The target is a CRM domain-containing protein from a Gammaproteobacteria bacterium. The site combines a helix rich in basic residues with a neighboring strand and loop.

Target sequence: MHLSNADKKRFRTIGHKLNPVVIIAQKGLTENIRKEIERALTKQEVIKIKLITCSREDKKAMTEFICGKFGAQCIQSIGHMILLYRSSQKAEPRSS

The starting design is a 73-residue helical minibinder: MSIEELKEMFSDLYEEIEDLAEDGSEELEELEDRVYDAYSKLWDYLEDDDEDEEEILEIGANVYEEIYRALHN

Here is the predicted structure of the unmutated complex.
């Protein structure tokens, strides 16, 4: 799943206006939050999540974990916010 | 100073503005927009490998100083 640099730039501009769909704090990725993220990614290709972590390193690790879990790509991370992208279409059949 | 370090500075500034902007101030929202735009350009640079690294750093640092000063009077 590859997003062009031009599309990433466009989505970052759109992302600024987005409200976060969930807030993830010290309790982490709870089942209710997981369901909300999946629901949001089903409706929209780009979503914003607010991550409240203790350090820059923790934010990076949680971001990678979330991306892996949902098959999403982080296209921006600023302050407490991250933007996730997931195509509504899966990659072509060659990557089953 | 590197592009990554300047990005972190803007990210910290954005975080500070996020907390203050809960009051709905138009001035804070404008500063937030400026920080976001500057941060996004630095992010784009890291993906595009722009030859104007020194110019981007200089512009970014000046923008950071202006916003920091406006935020802190």
């Amino acid at each position: 799943m590859h997003l062009s640099n031009a599309d990433k730039k466009r989505f970052r501009t759109i992302g600024h206006k987005l409200n976060p769909v969930v807030i993830i704090a010290q309790k982490g990725l709870t089942e209710n939050i997981r369901k909300e993220i999946e629901r949001a990614l089903t409706k929209q290709e780009v979503i914003k999540i607010k991550l409240i972590t203790c350090s820059r390193e923790d934010k990076k690790a949680m971001t990678e974990f979330i991306c892996g879990k949902f098959g999403a790509q982080c296209i921006q991370s600023i302050g407490h916010m991250i933007l996730l992208y997931r195509s509504s279409q899966k990659a072509e059949p060659r990557s089953s | 100073m590197s592009i990554e370090e300047l990005k972190e500075m803007f990210s910290d500034l954005y975080e500070e503005i996020e907390d203050l902007a809960e009051d709905g101030s138009e001035e804070l929202e404008e500063l937030e927009d400026r920080v976001y735009d500057a941060y996004s350009k630095l992010w784009d640079y890291l993906e595009d490998d722009d030859e104007d690294e020194e110019e981007i750093l200089e512009i970014g640092a000046n923008v950071y100083e202006e916003i920091y000063r406006a935020l802190h009077n």

Binder helix 1 faces target R56 and the G79–H80 loop, while helix 2 lies against the target's I75–I78 strand and the helix carrying K8, K9, R12 and H16. Nothing here has been made or tested, so every structure and outcome is computed. All changes are to the binder, and each variant is built on the best design so far, the incumbent.

The first variant combines E15D, Y36I and W43K. E15 hydrogen-bonds to target H80, Y36 lies against target H16, Q76 and I78, and W43 covers target R12 and the strand. Predicted binding is weaker than the incumbent's. The model cannot place the variant reliably, perhaps because two broad rings are gone and a lysine is brought near target R12.

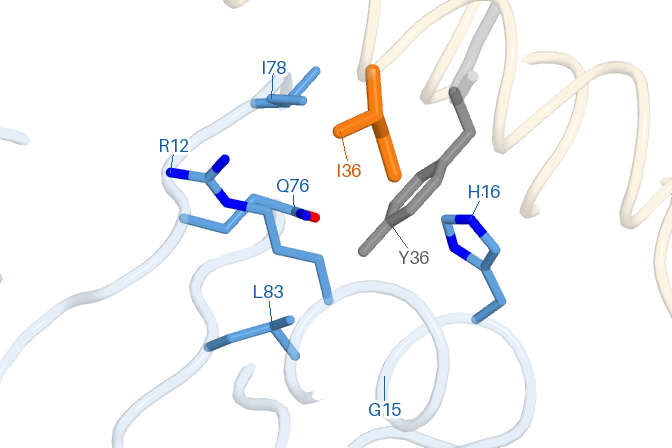
Y36I near target R12, H16, Q76 and I78, with the old side chain gray, the new one orange and target residues blue. Only one of the repeated predictions is pictured each time, with dashes for its possible hydrogen bonds; the text goes by what most predictions agree on, which may be fewer bonds.

E15F, Y39I and W43E replace the contact with target H80, a tyrosine lying along target Q76–I78, and the tryptophan over target R12. The variant behaves as a poorer binder in the model. Its position is uncertain, and stripping both aromatics from the strand is one possible cause.

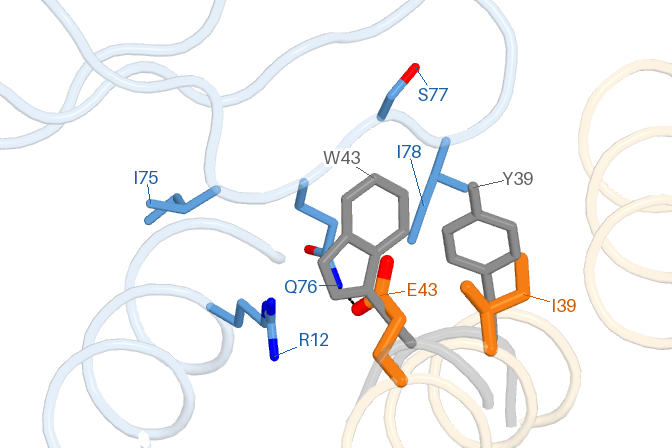
W43E and Y39I beside target R12 and I75–I78.

In E8H, S40P and E47Q, the outgoing E8 pairs with target R56, S40 hydrogen-bonds to target Q76, and E47 pairs with target K8 and R12. The computed performance is far worse than the incumbent's. No dependable arrangement emerges; two negative charges are lost, and proline probably distorts helix 2.

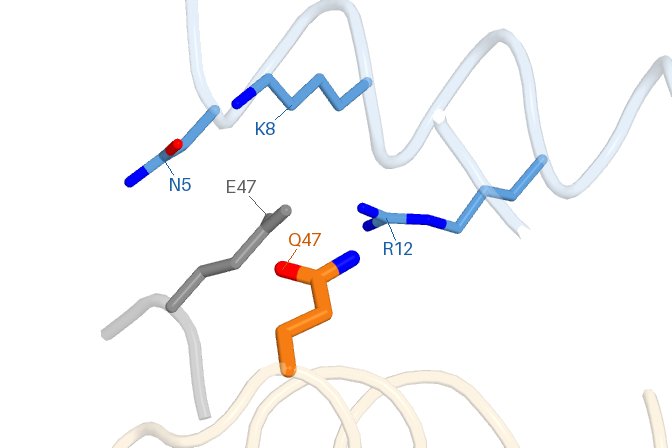
E47Q near target N5, K8 and R12, overlaid on the earlier design's pose.

E8W, Y36Q and Y39L replace the salt bridge to target R56 and both tyrosines against target Q76 and I78. This variant is predicted to bind far worse. It has no reliable placement either, and the loss of flat aromatic surface may contribute.

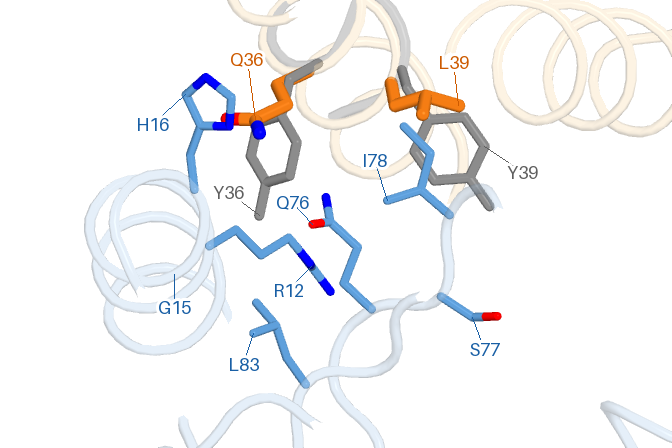
Y36Q and Y39L near target H16 and Q76–I78, overlaid on the earlier design's pose.

I3V, E32M and A61M involve residues with no lasting target contact, although E32 grazes target H16. The modelled interface becomes neither stronger nor weaker. None of the new side chains engages the target, which probably explains the tolerance despite a few contacts lost elsewhere.

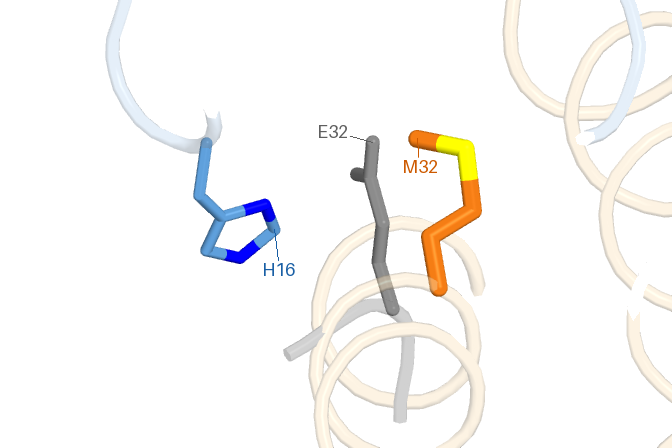
E32M near target H16.

Next come Y36F, S40M and W43E. Y36 hydrogen-bonds to target Q76 and the backbone of R12 and H16, S40 also bonds to target Q76, and W43 spans target R12 and I75–S77. The prediction is that the changes strengthen binding, and this variant becomes the incumbent. F36 rests against target R12, T13, H16 and Q76, M40 lies on target R12, and E43 forms a salt bridge with it. An arginine suits both nonpolar contact along its stem and an acid at its tip, though no single change can take the credit.

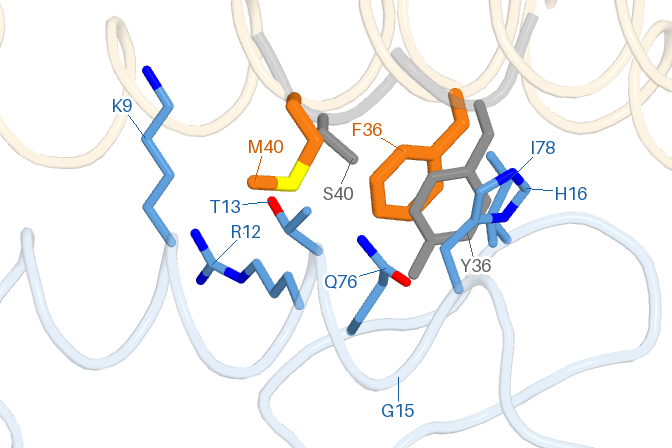
Y36F and S40M near target R12, T13, H16 and Q76.

E15A alone removes a glutamate that touches and hydrogen-bonds to target H80. Predicted binding is far stronger, making this the new incumbent. A15 sits against target G79 and H80, binder Y14 reaches target G79, and binder D19 takes up a hydrogen bond to target H80. A small side chain probably lets helix 1 settle closer to the loop.

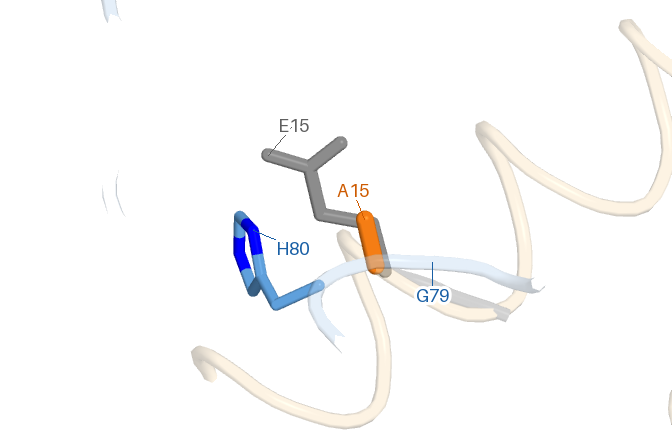
E15A beside target G79 and H80.

With E29Q, F36N and M40G, E29 has no steady partner, F36 touches target H16 and Q76, and M40 touches target R12. The variant behaves as a compromised binder in the model. N36 hydrogen-bonds to target H16 but misses Q76, and G40 reaches nothing. The new bond seems a poor trade for nonpolar surface, and glycine may loosen the helix.

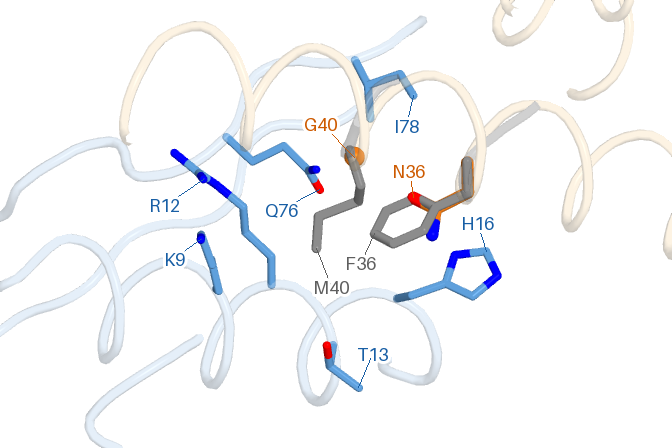
F36N and M40G near target R12, H16 and Q76.

Y14A removes a ring that hydrogen-bonds to target H16 and lies against target I78 and G79. The variant is computed to perform far worse, and the model can no longer position it with confidence. As this is the only change, Y14 appears to be an anchor, bridging the target's helix and strand across a gap too wide for alanine.

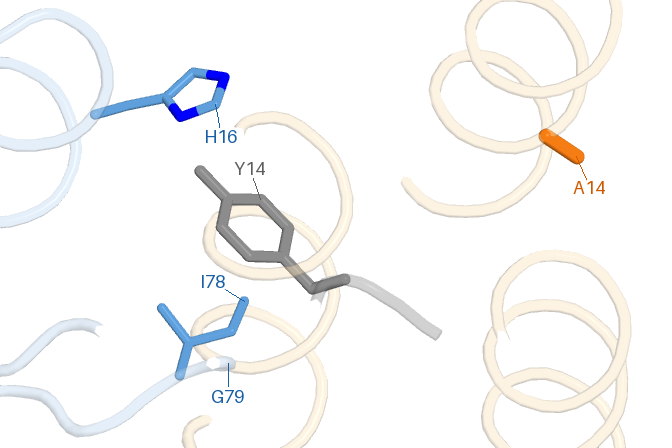
Y14A near target H16, I78 and G79, overlaid on the earlier design's pose.

E18H and Y39L alter two backbone partners. E18 hydrogen-bonds to the backbone of target H80 and touches M81, while Y39 bonds to the backbone of target S77 and touches I78. The variant is expected to bind worse. H18 keeps only target M81 and L39 only target I78, so either lost hydrogen bond could contribute.

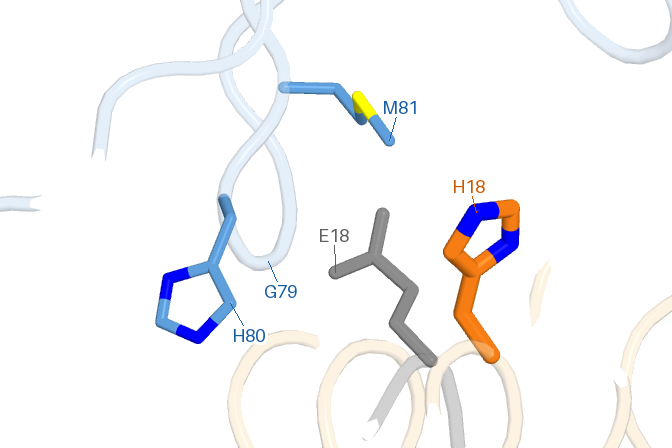
E18H beside target G79, H80 and M81.

In D12N, D19Q and E32K, D12 pairs with target R56, D19 hydrogen-bonds to target H80, and E32 brushes target H16. The predicted interface stays about as strong. None of the replacements holds a target contact, suggesting that these polar links add little, perhaps because water competes for them.

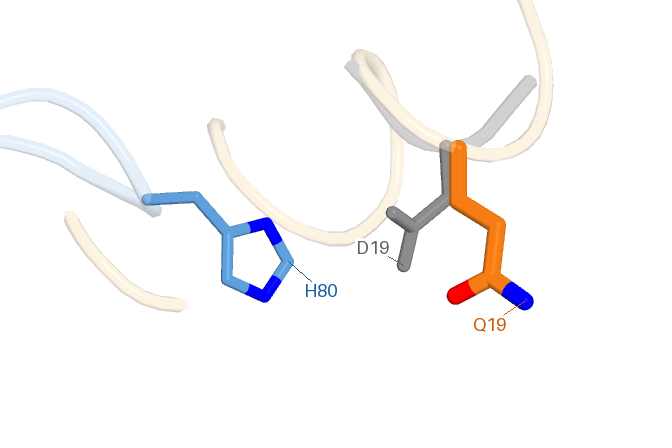
D19Q near target H80.

S11Q and E32S replace a serine hydrogen-bonded to the backbone of target G79 and the glutamate skimming target H16. The model indicates that they weaken binding greatly. Q11 bonds to the backbone of target S77 instead, and binder E8 loses its salt bridge to target R56. Since position 32 has tolerated other changes, the likelier cause is a glutamine too long for the space beside the loop.

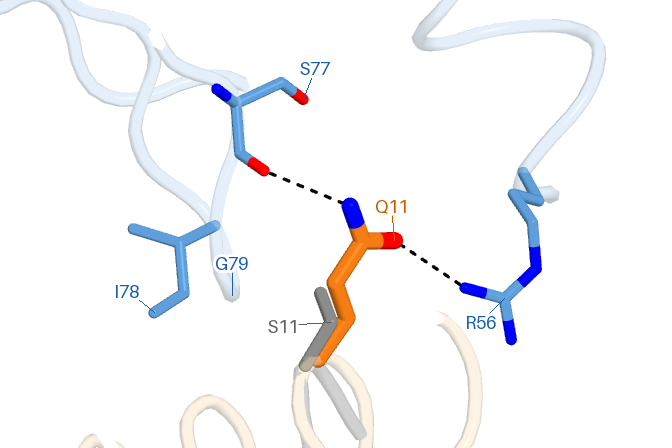
S11Q near target R56 and S77–G79.

Y39I, L46Q and D48G affect the tyrosine on target S77 and I78, a leucine with no steady target contact, and an aspartate grazing target N5. Predicted binding is far weaker. I39 keeps target I78 but loses the backbone bond, and Q46 and G48 touch nothing on the target. A polar residue at 46 might also unsettle the binder's fold.

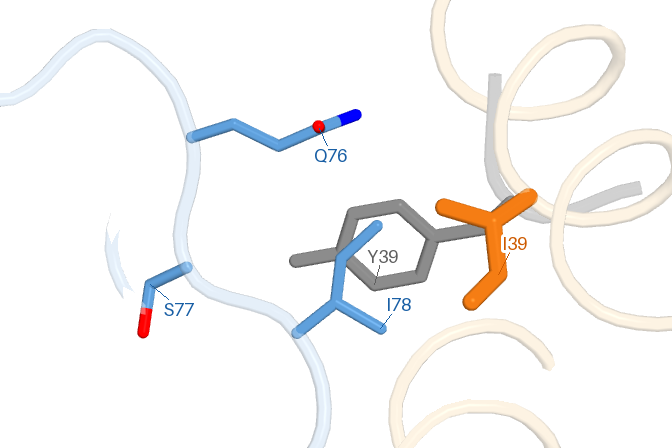
Y39I beside target Q76–I78.

D49G, in a binder loop, and I56V, in helix 3, change residues with no lasting target contact. The variant behaves as an improved binder in the model and becomes the incumbent. Neither new residue reaches the target, but binder E22 gains a salt bridge to target K50 and E43 meets target Q76. The effect seems indirect, and the contacts do not show how it arises.

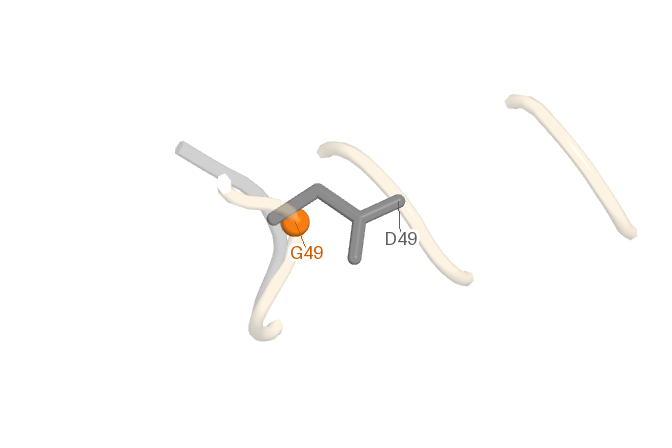
D49G, with no target residue close enough to be drawn.

E18K and Y39F replace the residues hydrogen-bonded to the backbone of target H80 and S77, respectively. The computed performance is far worse, with no trustworthy placement. Phenylalanine keeps the ring but lacks the hydroxyl, and lysine adds positive charge near a basic surface; either could be responsible.

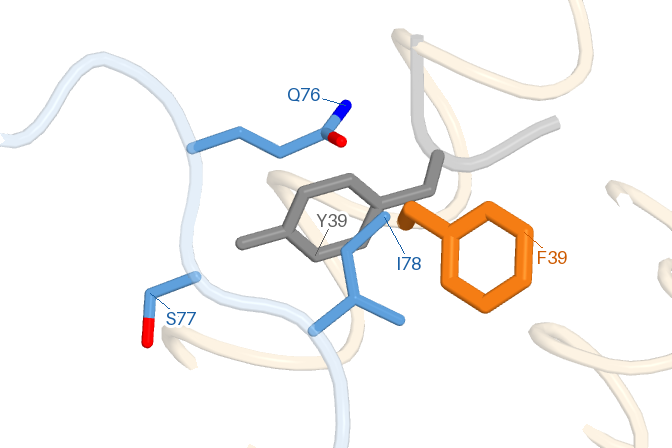
Y39F beside target Q76–I78.

Y39I now appears alone, replacing the tyrosine on target S77 and I78. It is predicted to bind worse. I39 still touches target I78, but the S77 backbone bond is gone, and binder F36 shifts from target Q76 to I78. Nonpolar contact alone seems insufficient here. The larger drop with L46Q and D48G hints that those changes carry their own cost.

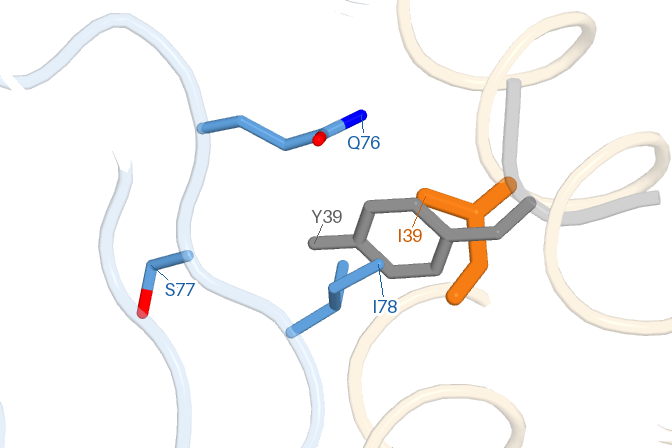
Y39I on its own, near target Q76, S77 and I78.

E18V and E22Q remove the acids that engage target H80 and M81, and target K50, respectively. The modelled interface is about as strong as before. V18 has no steady partner and Q22 only skims target K50, so these contacts look dispensable. That points toward position 39 as the source of the earlier E18H and Y39L loss.

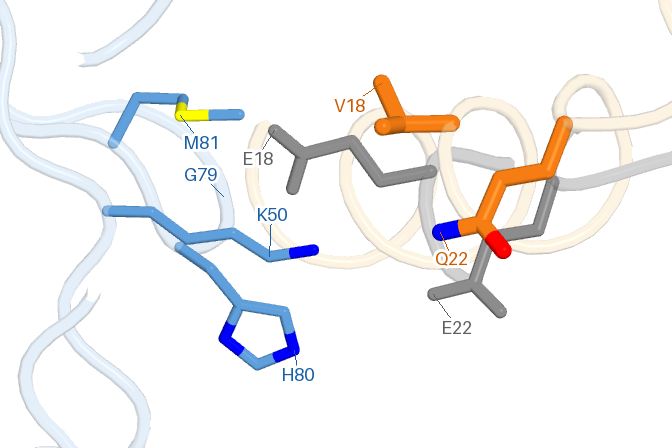
E18V and E22Q near target K50, H80 and M81.

In A15I, E18K and D44S, A15 sits against target G79 and H80, E18 touches target H80 and M81, and D44 touches target K9. The changes are expected to weaken binding. I15 keeps both partners, but K18 and S44 only graze the target, and binder Y14, D19 and E22 lose their links to target G79, H80 and K50. Isoleucine may push helix 1 outward, and the loss of negative charge may also hurt.

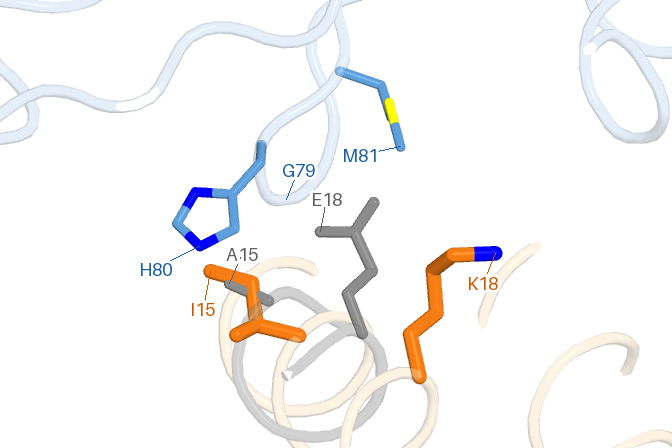
A15I and E18K beside target G79, H80 and M81.

E8D shortens the acid that pairs with target R56. Predicted binding is on par with the incumbent's. D8 keeps the salt bridge, probably because the flexible arginine can meet either length.

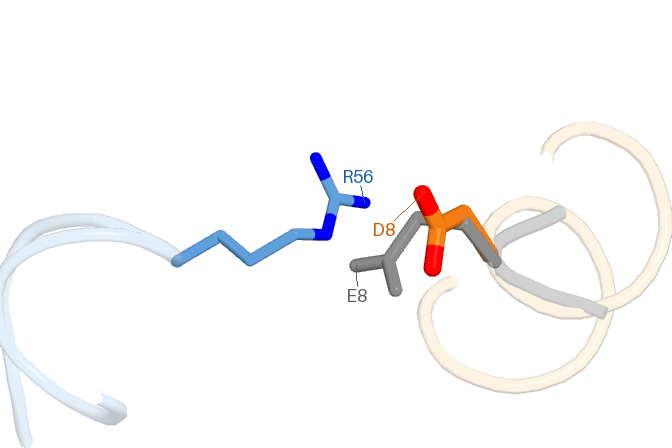
E8D beside target R56.

The best design overall carries E15A, Y36F, S40M, W43E, D49G and I56V. It is predicted to bind far better than the start, with a confidently modelled interface.

Final sequence: MSIEELKEMFSDLYAEIEDLAEDGSEELEELEDRVFDAYMKLEDYLEDGDEDEEEVLEIGANVYEEIYRALHN

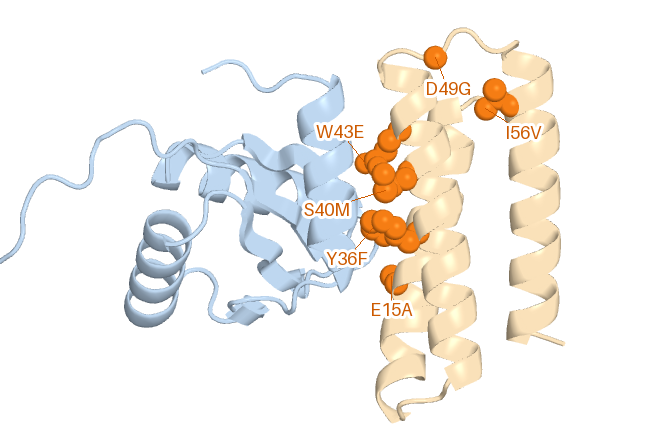
The final complex, with the target pale blue, the binder pale orange and side chains that differ from the start as orange spheres.

The predictions favor a close fit around the target's S77–H80 stretch. Binder Y14 supplies a ring between target H16 and I78, Y39 combines a ring with a hydrogen bond to the target S77 backbone, and alanine at 15 suits the loop. Serine at 11, bonded to the target G79 backbone, also appears worth keeping. On helix 2, the favored set is F36 against target H16 and Q76, M40 along target R12, and acids at 43, 44, 47 and 48 facing target R12 and K9, though these are supported only in groups.

Binder position 8 accepts either acid, while 12, 19, 22 and 32 look tolerant and 18 accepts valine. The predictions argue against shrinking Y14 or replacing Y39. Less certainly, they disfavor larger side chains at 11 and 15, lysine at 18, and proline or glycine at 40.